The target is an FCD domain-containing protein from Rhizobium, and the sequence used here may be just one domain of it. The site lies on helices that mix acidic side chains with small nonpolar patches.

Target sequence: MAEKEASSESFQIGLKSLLDRHPELRPYVPVASRWTELIETYGDALMAKAKWQSDTSDHEMILDHYVAVCDELEATLLANFRAEGW

The binder is a nanobody (VHH), which starts as: QVQLQESGGGLVQPGGSLRLSCAASGFTIIYYQMNWVRQAPGEGREWVSSISDEGDEEYYADSVKGRFTIARDNVKNTLYLLMDSLKSDDTAVYYCARGPAVIRHRRRVYLSWGQGTQVTVSS

Backbone model:
């Protein structure tokens, strides 16, 4: 169903962005499956941020919100990887 | 600094009612999915209820449907859980939890937590 396909795309977006920003994590990709929901949520937040970045209307508070959410999710993911030995 | 403070817990007899409150500071609740999560002694966390960032969708665990109501007051920046028909199985510490607005209700991702408020249902 569409939800499962969206989750797969969200996971790929979240994981790709995390690894692009933190290439030292690439050897640790095998453990990423422990946090599938968190990575998917990061991907969703990145897509929401991109939507509001492209919007030329006066939605500055919404964009600031999604920037903050992306930052918080990234920090949580980094902490999880560090707990696994990174 | 993001803070969540729960209150309104207490001791109540089976069949009784309570209203829990969660005062939020350092952020505006209308931009987040807000959640109630409970933890009984010796158990893991159990998701109870969520309300969407727009407030138009409310979700409940099967164990509480028809008995609990999640609500919020955007002016007071406060989340509520109205609990009716309480049962001994509802005894737990109840936590308020802030989640990202992009979370579908089935994803249980929490960015910050309150300290919890004890609810005890005992005859």
């Amino acid at each position: 169903m569409a939800e499962k396909e969206a989750s797969s795309e969200s996971f790929q977006i979240g994981l790709k962005s995390l690894l692009d920003r933190h290439p030292e994590l690439r050897p640790y990709v095998p453990v990423a499956s422990r946090w599938t929901e968190l990575i998917e949520t990061y991907g969703d937040a990145l897509m929401a941020k991109a939507k509001w970045q492209s919007d030329t209307s006066d939605h500055e508070m919404i964009l600031d919100h999604y920037v903050a959410v992306c930052d918080e999710l990234e920090a949580t993911l980094l902490a999880n990887f560090r707990a696994e030995g990174w | 600094q993001v803070q969540l403070q729960e209150s309104g817990g207490g001791l109540v007899q089976p069949g009784g009612s309570l209203r829990l409150s969660c005062a939020a500071s350092g952020f505006t609740i209308i931009y987040y999915q807000m959640n109630w999560v409970r933890q009984a002694p010796g158990e893991g966390r159990e998701w109870v209820s969520s309300i969407s960032d727009e407030g138009d969708e409310e979700y409940y665990a099967d164990s509480v449907k028809g008995r609990f109501t999640i609500a919020r007051d955007n002016v007071k920046n406060t989340l509520y859980l109205l609990m009716d028909s309480l049962k001994s199985d509802d005894t737990a510490v109840y936590y308020c939890a802030r989640g990202p607005a992009v979370i579908r209700h089935r994803r249980r991702v929490y960015l910050s937590w309150g300290q919890g408020t004890q609810v005890t249902v005992s005859s």

Every structure here is predicted, and every statement about binding is inferred from those structures, with nothing measured. Residues are numbered sequentially along each chain, without an antibody numbering scheme.

At the start, CDR3 makes most of the contacts. Its R98, R106 and R107 form salt bridges with target acids, while P100, V102, I103, V109 and L111 supply packing. In CDR1, Y31 and Y32 rest against target H65. Each candidate makes substitutions in the running best, initially this starting nanobody.

## Candidate 1: E58T

Binder E58, in CDR2, has no stable contact with the target. If we introduce E58T, what we see is steady predicted binding. Threonine makes no lasting contact either, which probably explains the indifference. We keep the starting design.

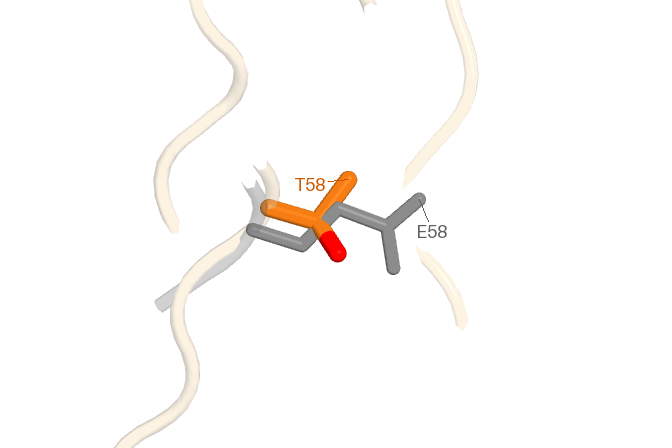
E58T, with the old side chain gray and the new one orange; target residues, blue in these close-ups, are too distant to appear here. Here and below, any dashes link polar atoms that lie close in one sampled model; the discussion ignores those that don't recur across predictions.

## Candidate 2: I103L

In CDR3, I103 packs against target T41. With I103L on the binder, predicted affinity increases relative to the running best, and we carry the substitution forward.

Leucine itself only grazes T41, but binder R107 gains a hydrogen bond to that residue, and binder R108 gains a backbone hydrogen bond to target E37. Moving the side-chain branch away from the backbone may let the loop settle better.

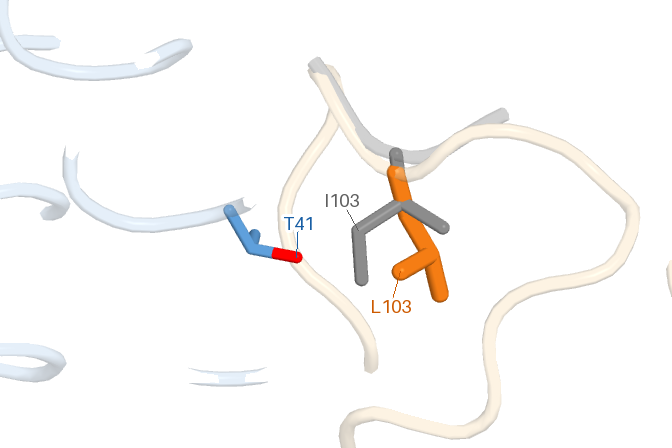
I103L beside target T41.

## Candidate 3: G99S/V102L/R106G

All three positions are in CDR3. In the running best, G99 has no stable contact, V102 lies against target D44 and A45, and R106 only brushes target E37. For this binder, G99S/V102L/R106G is predicted to help binding, and it becomes the running best.

L102 keeps valine's contacts and also reaches target Y66, while binder P100 now packs against target V69. S99 and G106 touch as little as their predecessors. The longer leucine plausibly fills its space better, though we cannot separate the three effects.

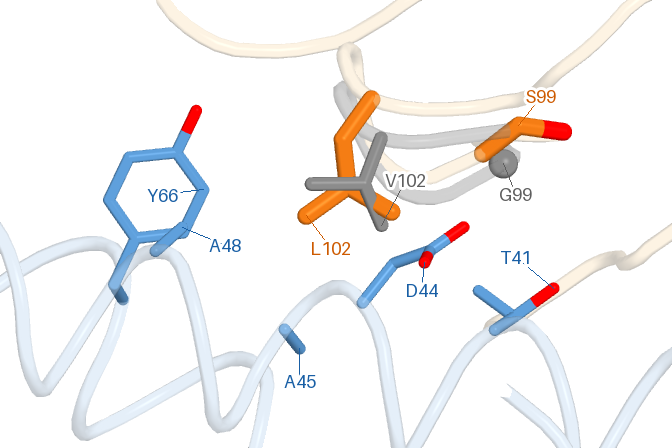
V102L and G99S with target T41, D44, A45, A48 and Y66.

## Candidate 4: L102I/R108K/V109T

Binder L102 touches target D44, A45 and Y66, R108 has its backbone bond to target E37, and V109 sits against target E37, L38 and T41. The change is L102I/R108K/V109T, and the modelled hold on the target is neither tighter nor looser. The running best stays.

I102 retains A45 and Y66, but K108 and T109 make only glancing contacts, and binder R107 loses its bonds to target T41 and D44. This thinner interface does not explain the level result.

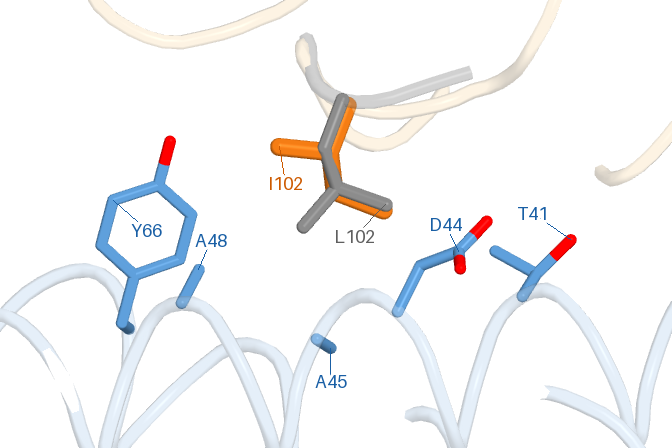
L102I among target D44, A45, Y66 and their neighbours.

## Candidate 5: Y32V/P100V/L102H

Binder Y32 rests on target H65, P100 on target V69, and L102 on target D44, A45 and Y66. If we introduce Y32V/P100V/L102H, we see much looser predicted binding, and the set is dropped.

No reliable pose emerges, so there are no new contacts to read. Losing an aromatic ring, giving up proline's rigidity and placing polar histidine in a packing site could each contribute.

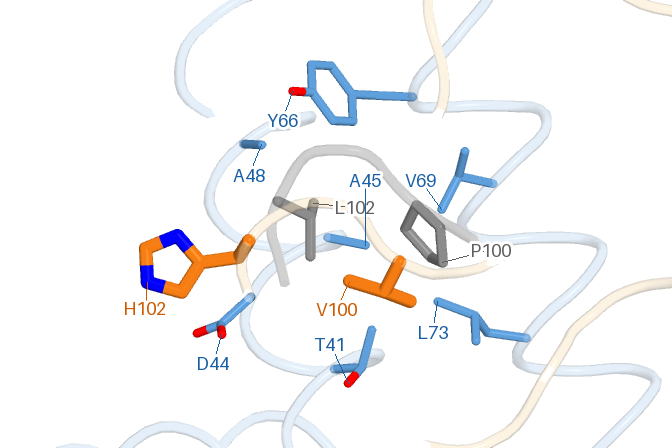
L102H and P100V laid onto the earlier design's pose, near target D44, A45, Y66 and V69.

## Candidate 6: Y31L

In CDR1, Y31 packs against target M61 and H65 and makes a backbone hydrogen bond to H65. With Y31L on the binder, computed affinity matches the running best, so tyrosine stays.

Leucine loses M61 but preserves both interactions with H65. The aromatic ring seems dispensable here, in keeping with a hydrogen bond that runs through the backbone.

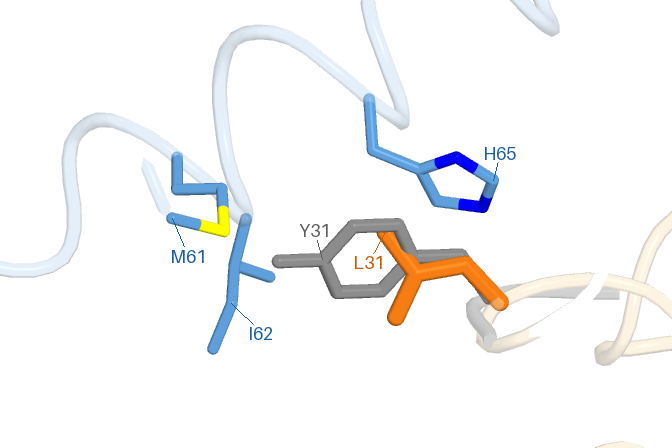
Y31L with target M61, I62 and H65.

## Candidate 7: R98H

At the base of CDR3, R98 forms a salt bridge with target E72. For this binder, R98H is predicted to hinder binding, and we retain arginine.

Histidine hardly reaches E72. It is shorter and mostly uncharged at neutral pH, so the lost salt bridge is the likely cost.

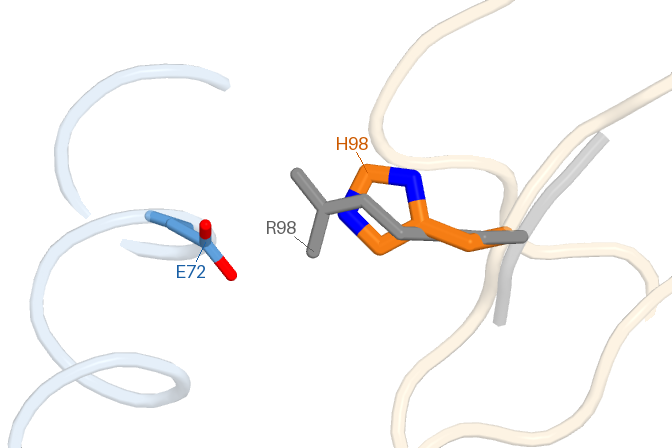
R98H beside target E72.

## Candidate 8: Y31F/G106S/R107W

Binder Y31 contacts target M61 and H65, and G106 skims target E37. Binder R107 lies along target E37 and E40, forms salt bridges with E40 and D44, and hydrogen-bonds to T41. The change is Y31F/G106S/R107W, and the predicted hold is looser, so it is not kept.

F31 preserves tyrosine's contacts, whereas S106 and W107 make no stable ones. Binder R108 gains packing against E37, but that probably fails to offset what position 107 loses.

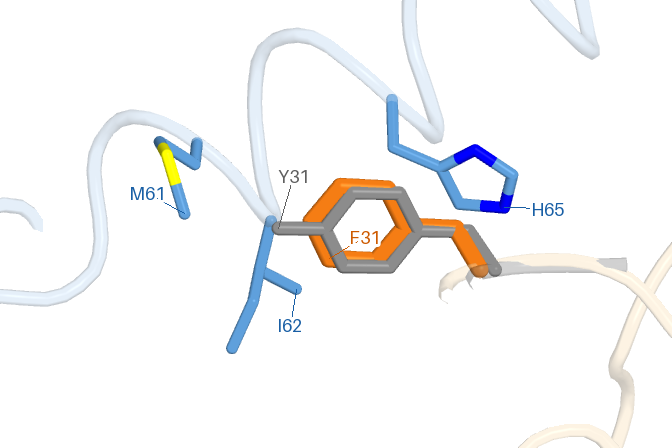
Y31F with target M61, I62 and H65.

## Candidate 9: Y31N/L102Y/R104K

Binder Y31 lies against target M61 and H65, and L102 against target D44, A45 and Y66. R104, also in CDR3, has a hydrogen bond to target S10 and a salt bridge to D44. If we introduce Y31N/L102Y/R104K, we see far looser predicted binding, and the running best stands.

The complex cannot be modelled with confidence. Tyrosine may be too bulky at 102, or lysine may miss arginine's bonding geometry, but neither idea is tested alone.

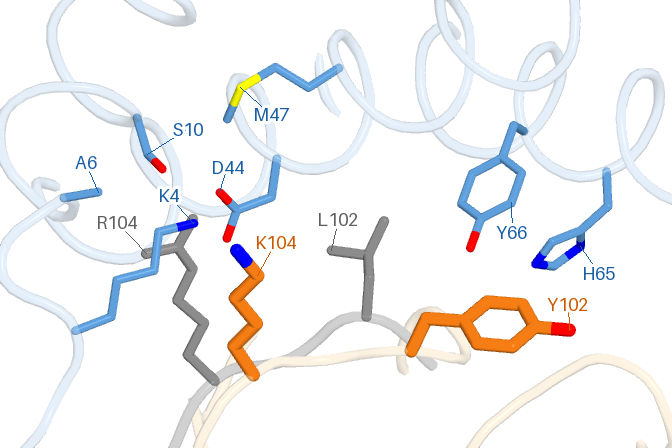
L102Y and R104K with target residues including S10, D44 and Y66.

## Candidate 10: L102Q

Binder L102, packed against target D44, A45 and Y66, now changes by itself. With L102Q, predicted affinity decreases relative to the running best, so leucine remains.

Glutamine keeps only a faint touch on Y66. Since it is similar in size to leucine but polar, we can infer that this spot prefers a nonpolar side chain.

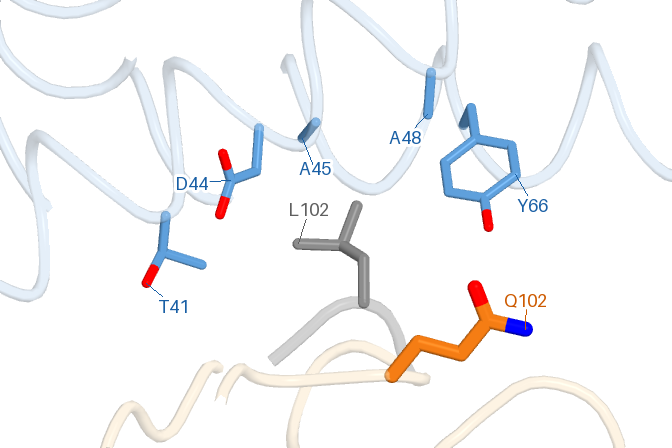
L102Q with target T41, D44, A45, A48 and Y66.

## Candidate 11: Y32T/R104L/R107K

Binder Y32 touches target H65, R104 bonds to target S10 and D44, and R107 engages target E37, E40, T41 and D44. For this binder, Y32T/R104L/R107K is expected to hinder binding greatly, and it is set aside.

The nanobody has no dependable placement. Replacing both arginines that face this acidic patch is a plausible cause, although the loss of the ring at 32 may also matter.

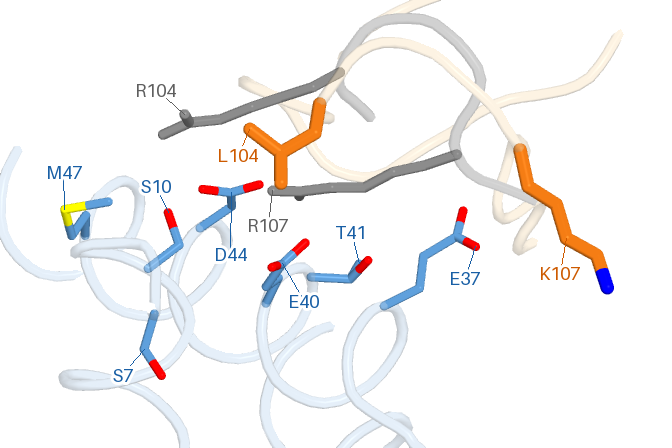
R107K and R104L near target S10, E37, E40, T41 and D44.

## Candidate 12: I29F/D56S/R107Y

Neither I29 in CDR1 nor D56 in CDR2 has a stable contact, while R107 has its network with target E37, E40, T41 and D44. The change is I29F/D56S/R107Y, and the predicted hold is much tighter. This becomes the running best.

Y107 packs along E37 and E40 and hydrogen-bonds to E40, while F29 and S56 make no lasting contact. Binder R104 gains a salt bridge to E40 and packing against target S7, and binder Y31 loses its backbone bond to target H65. Tyrosine may preserve the packing while letting R104 take over the charge pairing with E40. Indirect effects of the other two substitutions remain possible.

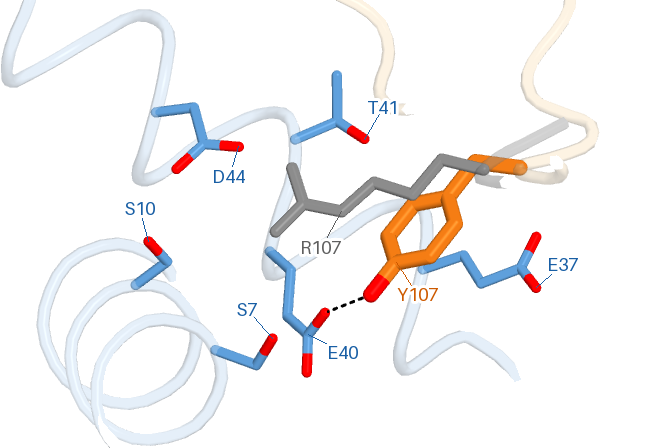
R107Y with target S7, S10, E37, E40, T41 and D44.

## Candidate 13: R98Y/Y107K/R108N

Binder R98 pairs with target E72, Y107 contacts target E37 and E40, and R108 makes its backbone bond to E37. If we introduce R98Y/Y107K/R108N, we see much looser predicted binding, and none of it is carried forward.

The pose is too uncertain to interpret. Tyrosine cannot form the salt bridge at 98, which echoes R98H, and replacing Y107 may add to the cost.

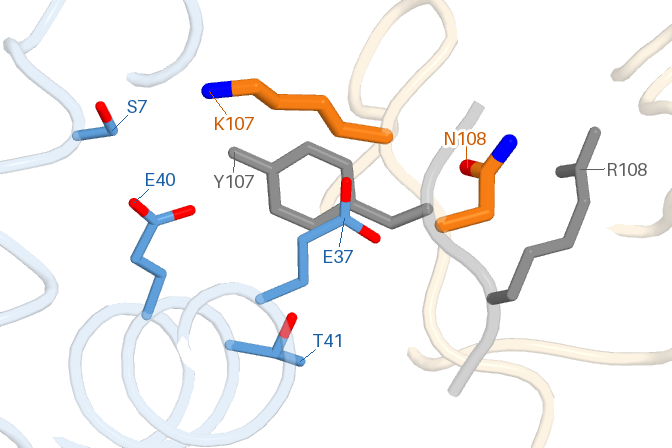
Y107K and R108N near target S7, E37, E40 and T41.

## Candidate 14: P100Q/L102W/V109I

Binder P100 sits on target V69, L102 on target D44, A45 and Y66, and V109 on target E37 and L38. With P100Q/L102W/V109I, computed affinity falls far below that of the running best, which we keep.

Q100 still meets V69, and I109 adds target T41 to valine's contacts, but W102 retains only Y66. Binder Y107 loses its packing against target E40, and R108 its backbone bond to E37. One reading is that tryptophan fits poorly and displaces the loop, though the other substitutions could share the blame.

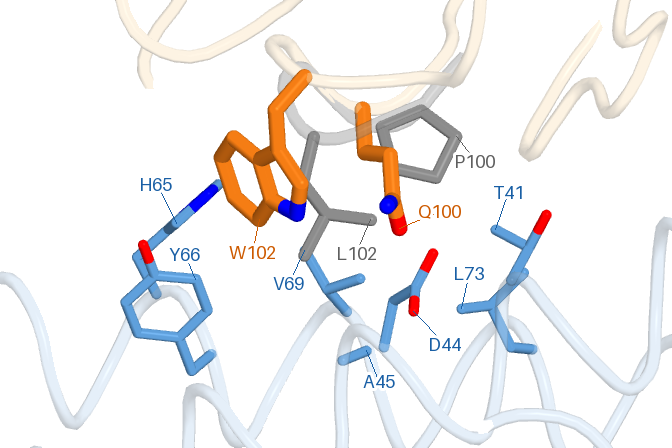
L102W and P100Q with target residues including D44, A45, Y66 and V69.

## Candidate 15: R104S/R108H/L111D

Binder R104 bonds to target S7, S10, E40 and D44, and R108 to target E37. Late in CDR3, L111 packs against target E72 and L73. For this binder, R104S/R108H/L111D is predicted to hinder binding severely, and it is discarded.

No trustworthy pose is found. Removing two positive charges and adding a negative one would be expected to suit this acidic surface poorly.

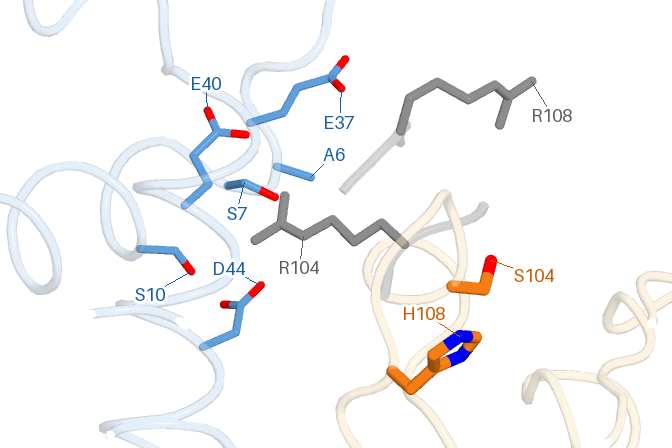
R104S and R108H near target S7, S10, E37, E40 and D44.

## Candidate 16: V109T

In CDR3, V109 rests against target E37 and L38. The change is V109T, and the modelled hold is much looser, so valine stays.

Threonine instead packs against and hydrogen-bonds to target T41, while binder R104 loses its packing on target S7 and its salt bridge to E40. The new hydroxyl may draw the loop into a less favorable arrangement. Candidate 4 includes V109T without a net predicted loss, so the cost appears to depend on the surrounding sequence.

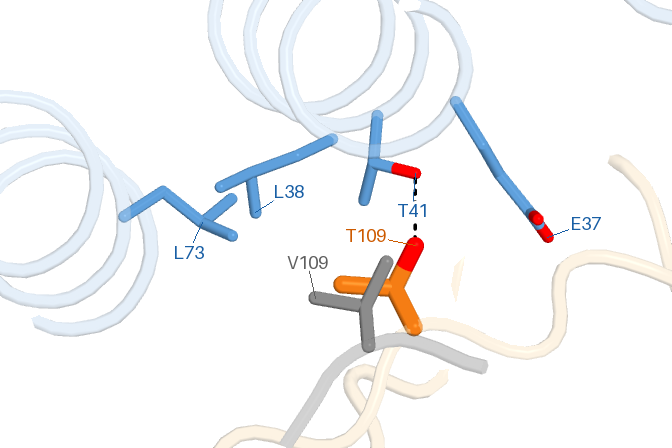
V109T with target E37, L38, T41 and L73.

## Candidate 17: Y32L/L102W/V109Y

Binder Y32 contacts target H65, L102 contacts target D44, A45 and Y66, and V109 contacts target E37 and L38. If we introduce Y32L/L102W/V109Y, we see far looser predicted binding, and the running best is unchanged.

Without a convincing pose, we can only suggest that large rings at 102 and 109 crowd the interface, perhaps compounded by the change at 32.

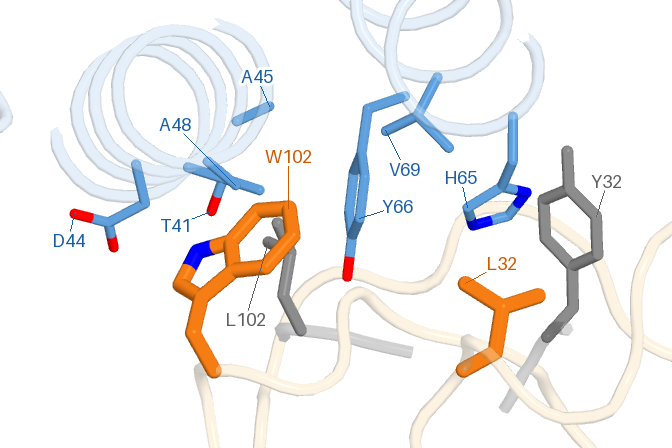
L102W and Y32L near target D44, A45, H65 and Y66.

## What the target wants from a binder

The overall best is candidate 12, which carries I29F/D56S/G99S/V102L/I103L/R106G/R107Y. It is predicted to bind far better than the start, and its interface is modelled with confidence.

Final sequence: QVQLQESGGGLVQPGGSLRLSCAASGFTFIYYQMNWVRQAPGEGREWVSSISDEGSEEYYADSVKGRFTIARDNVKNTLYLLMDSLKSDDTAVYYCARSPALLRHGYRVYLSWGQGTQVTVSS

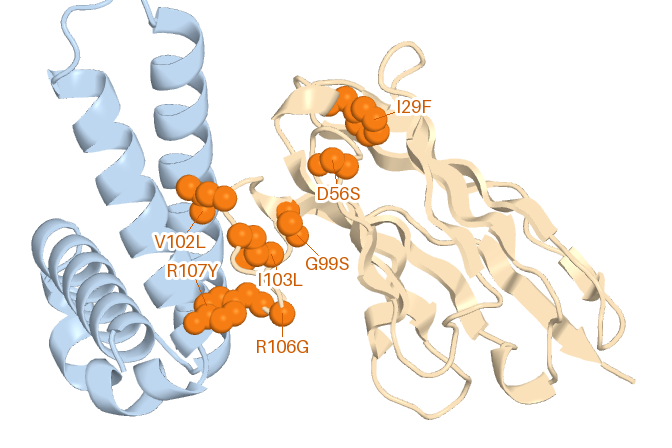
The whole final complex, with the target pale blue, the binder pale orange, and side chains that differ from the start as orange spheres.

The predictions favor a CDR3 that meets the target's acids with long, positive side chains. Binder R98 pairs with target E72, and R104 links target E40 and D44 with S7 and S10. Charge is not required at every such position, since the best design has tyrosine at 107, lying along target E37 and E40.

For packing, the predictions favor moderately sized nonpolar residues: leucine at 102 against target D44, A45 and Y66, leucine over isoleucine at 103 beside target T41, and valine at 109 against target E37 and L38. Binder P100 and L111 cover target V69, E72 and L73, and Y32 meets target H65, although none of these three is tested alone. At 31, leucine serves about as well as tyrosine.

The clearest things to avoid, from single substitutions, are histidine at 98, glutamine at 102 and, in the final loop, threonine at 109. With less certainty, because the substitutions come in groups, the predictions also disfavor bulky rings at 102, the loss of R104, and added negative charge facing this acidic site.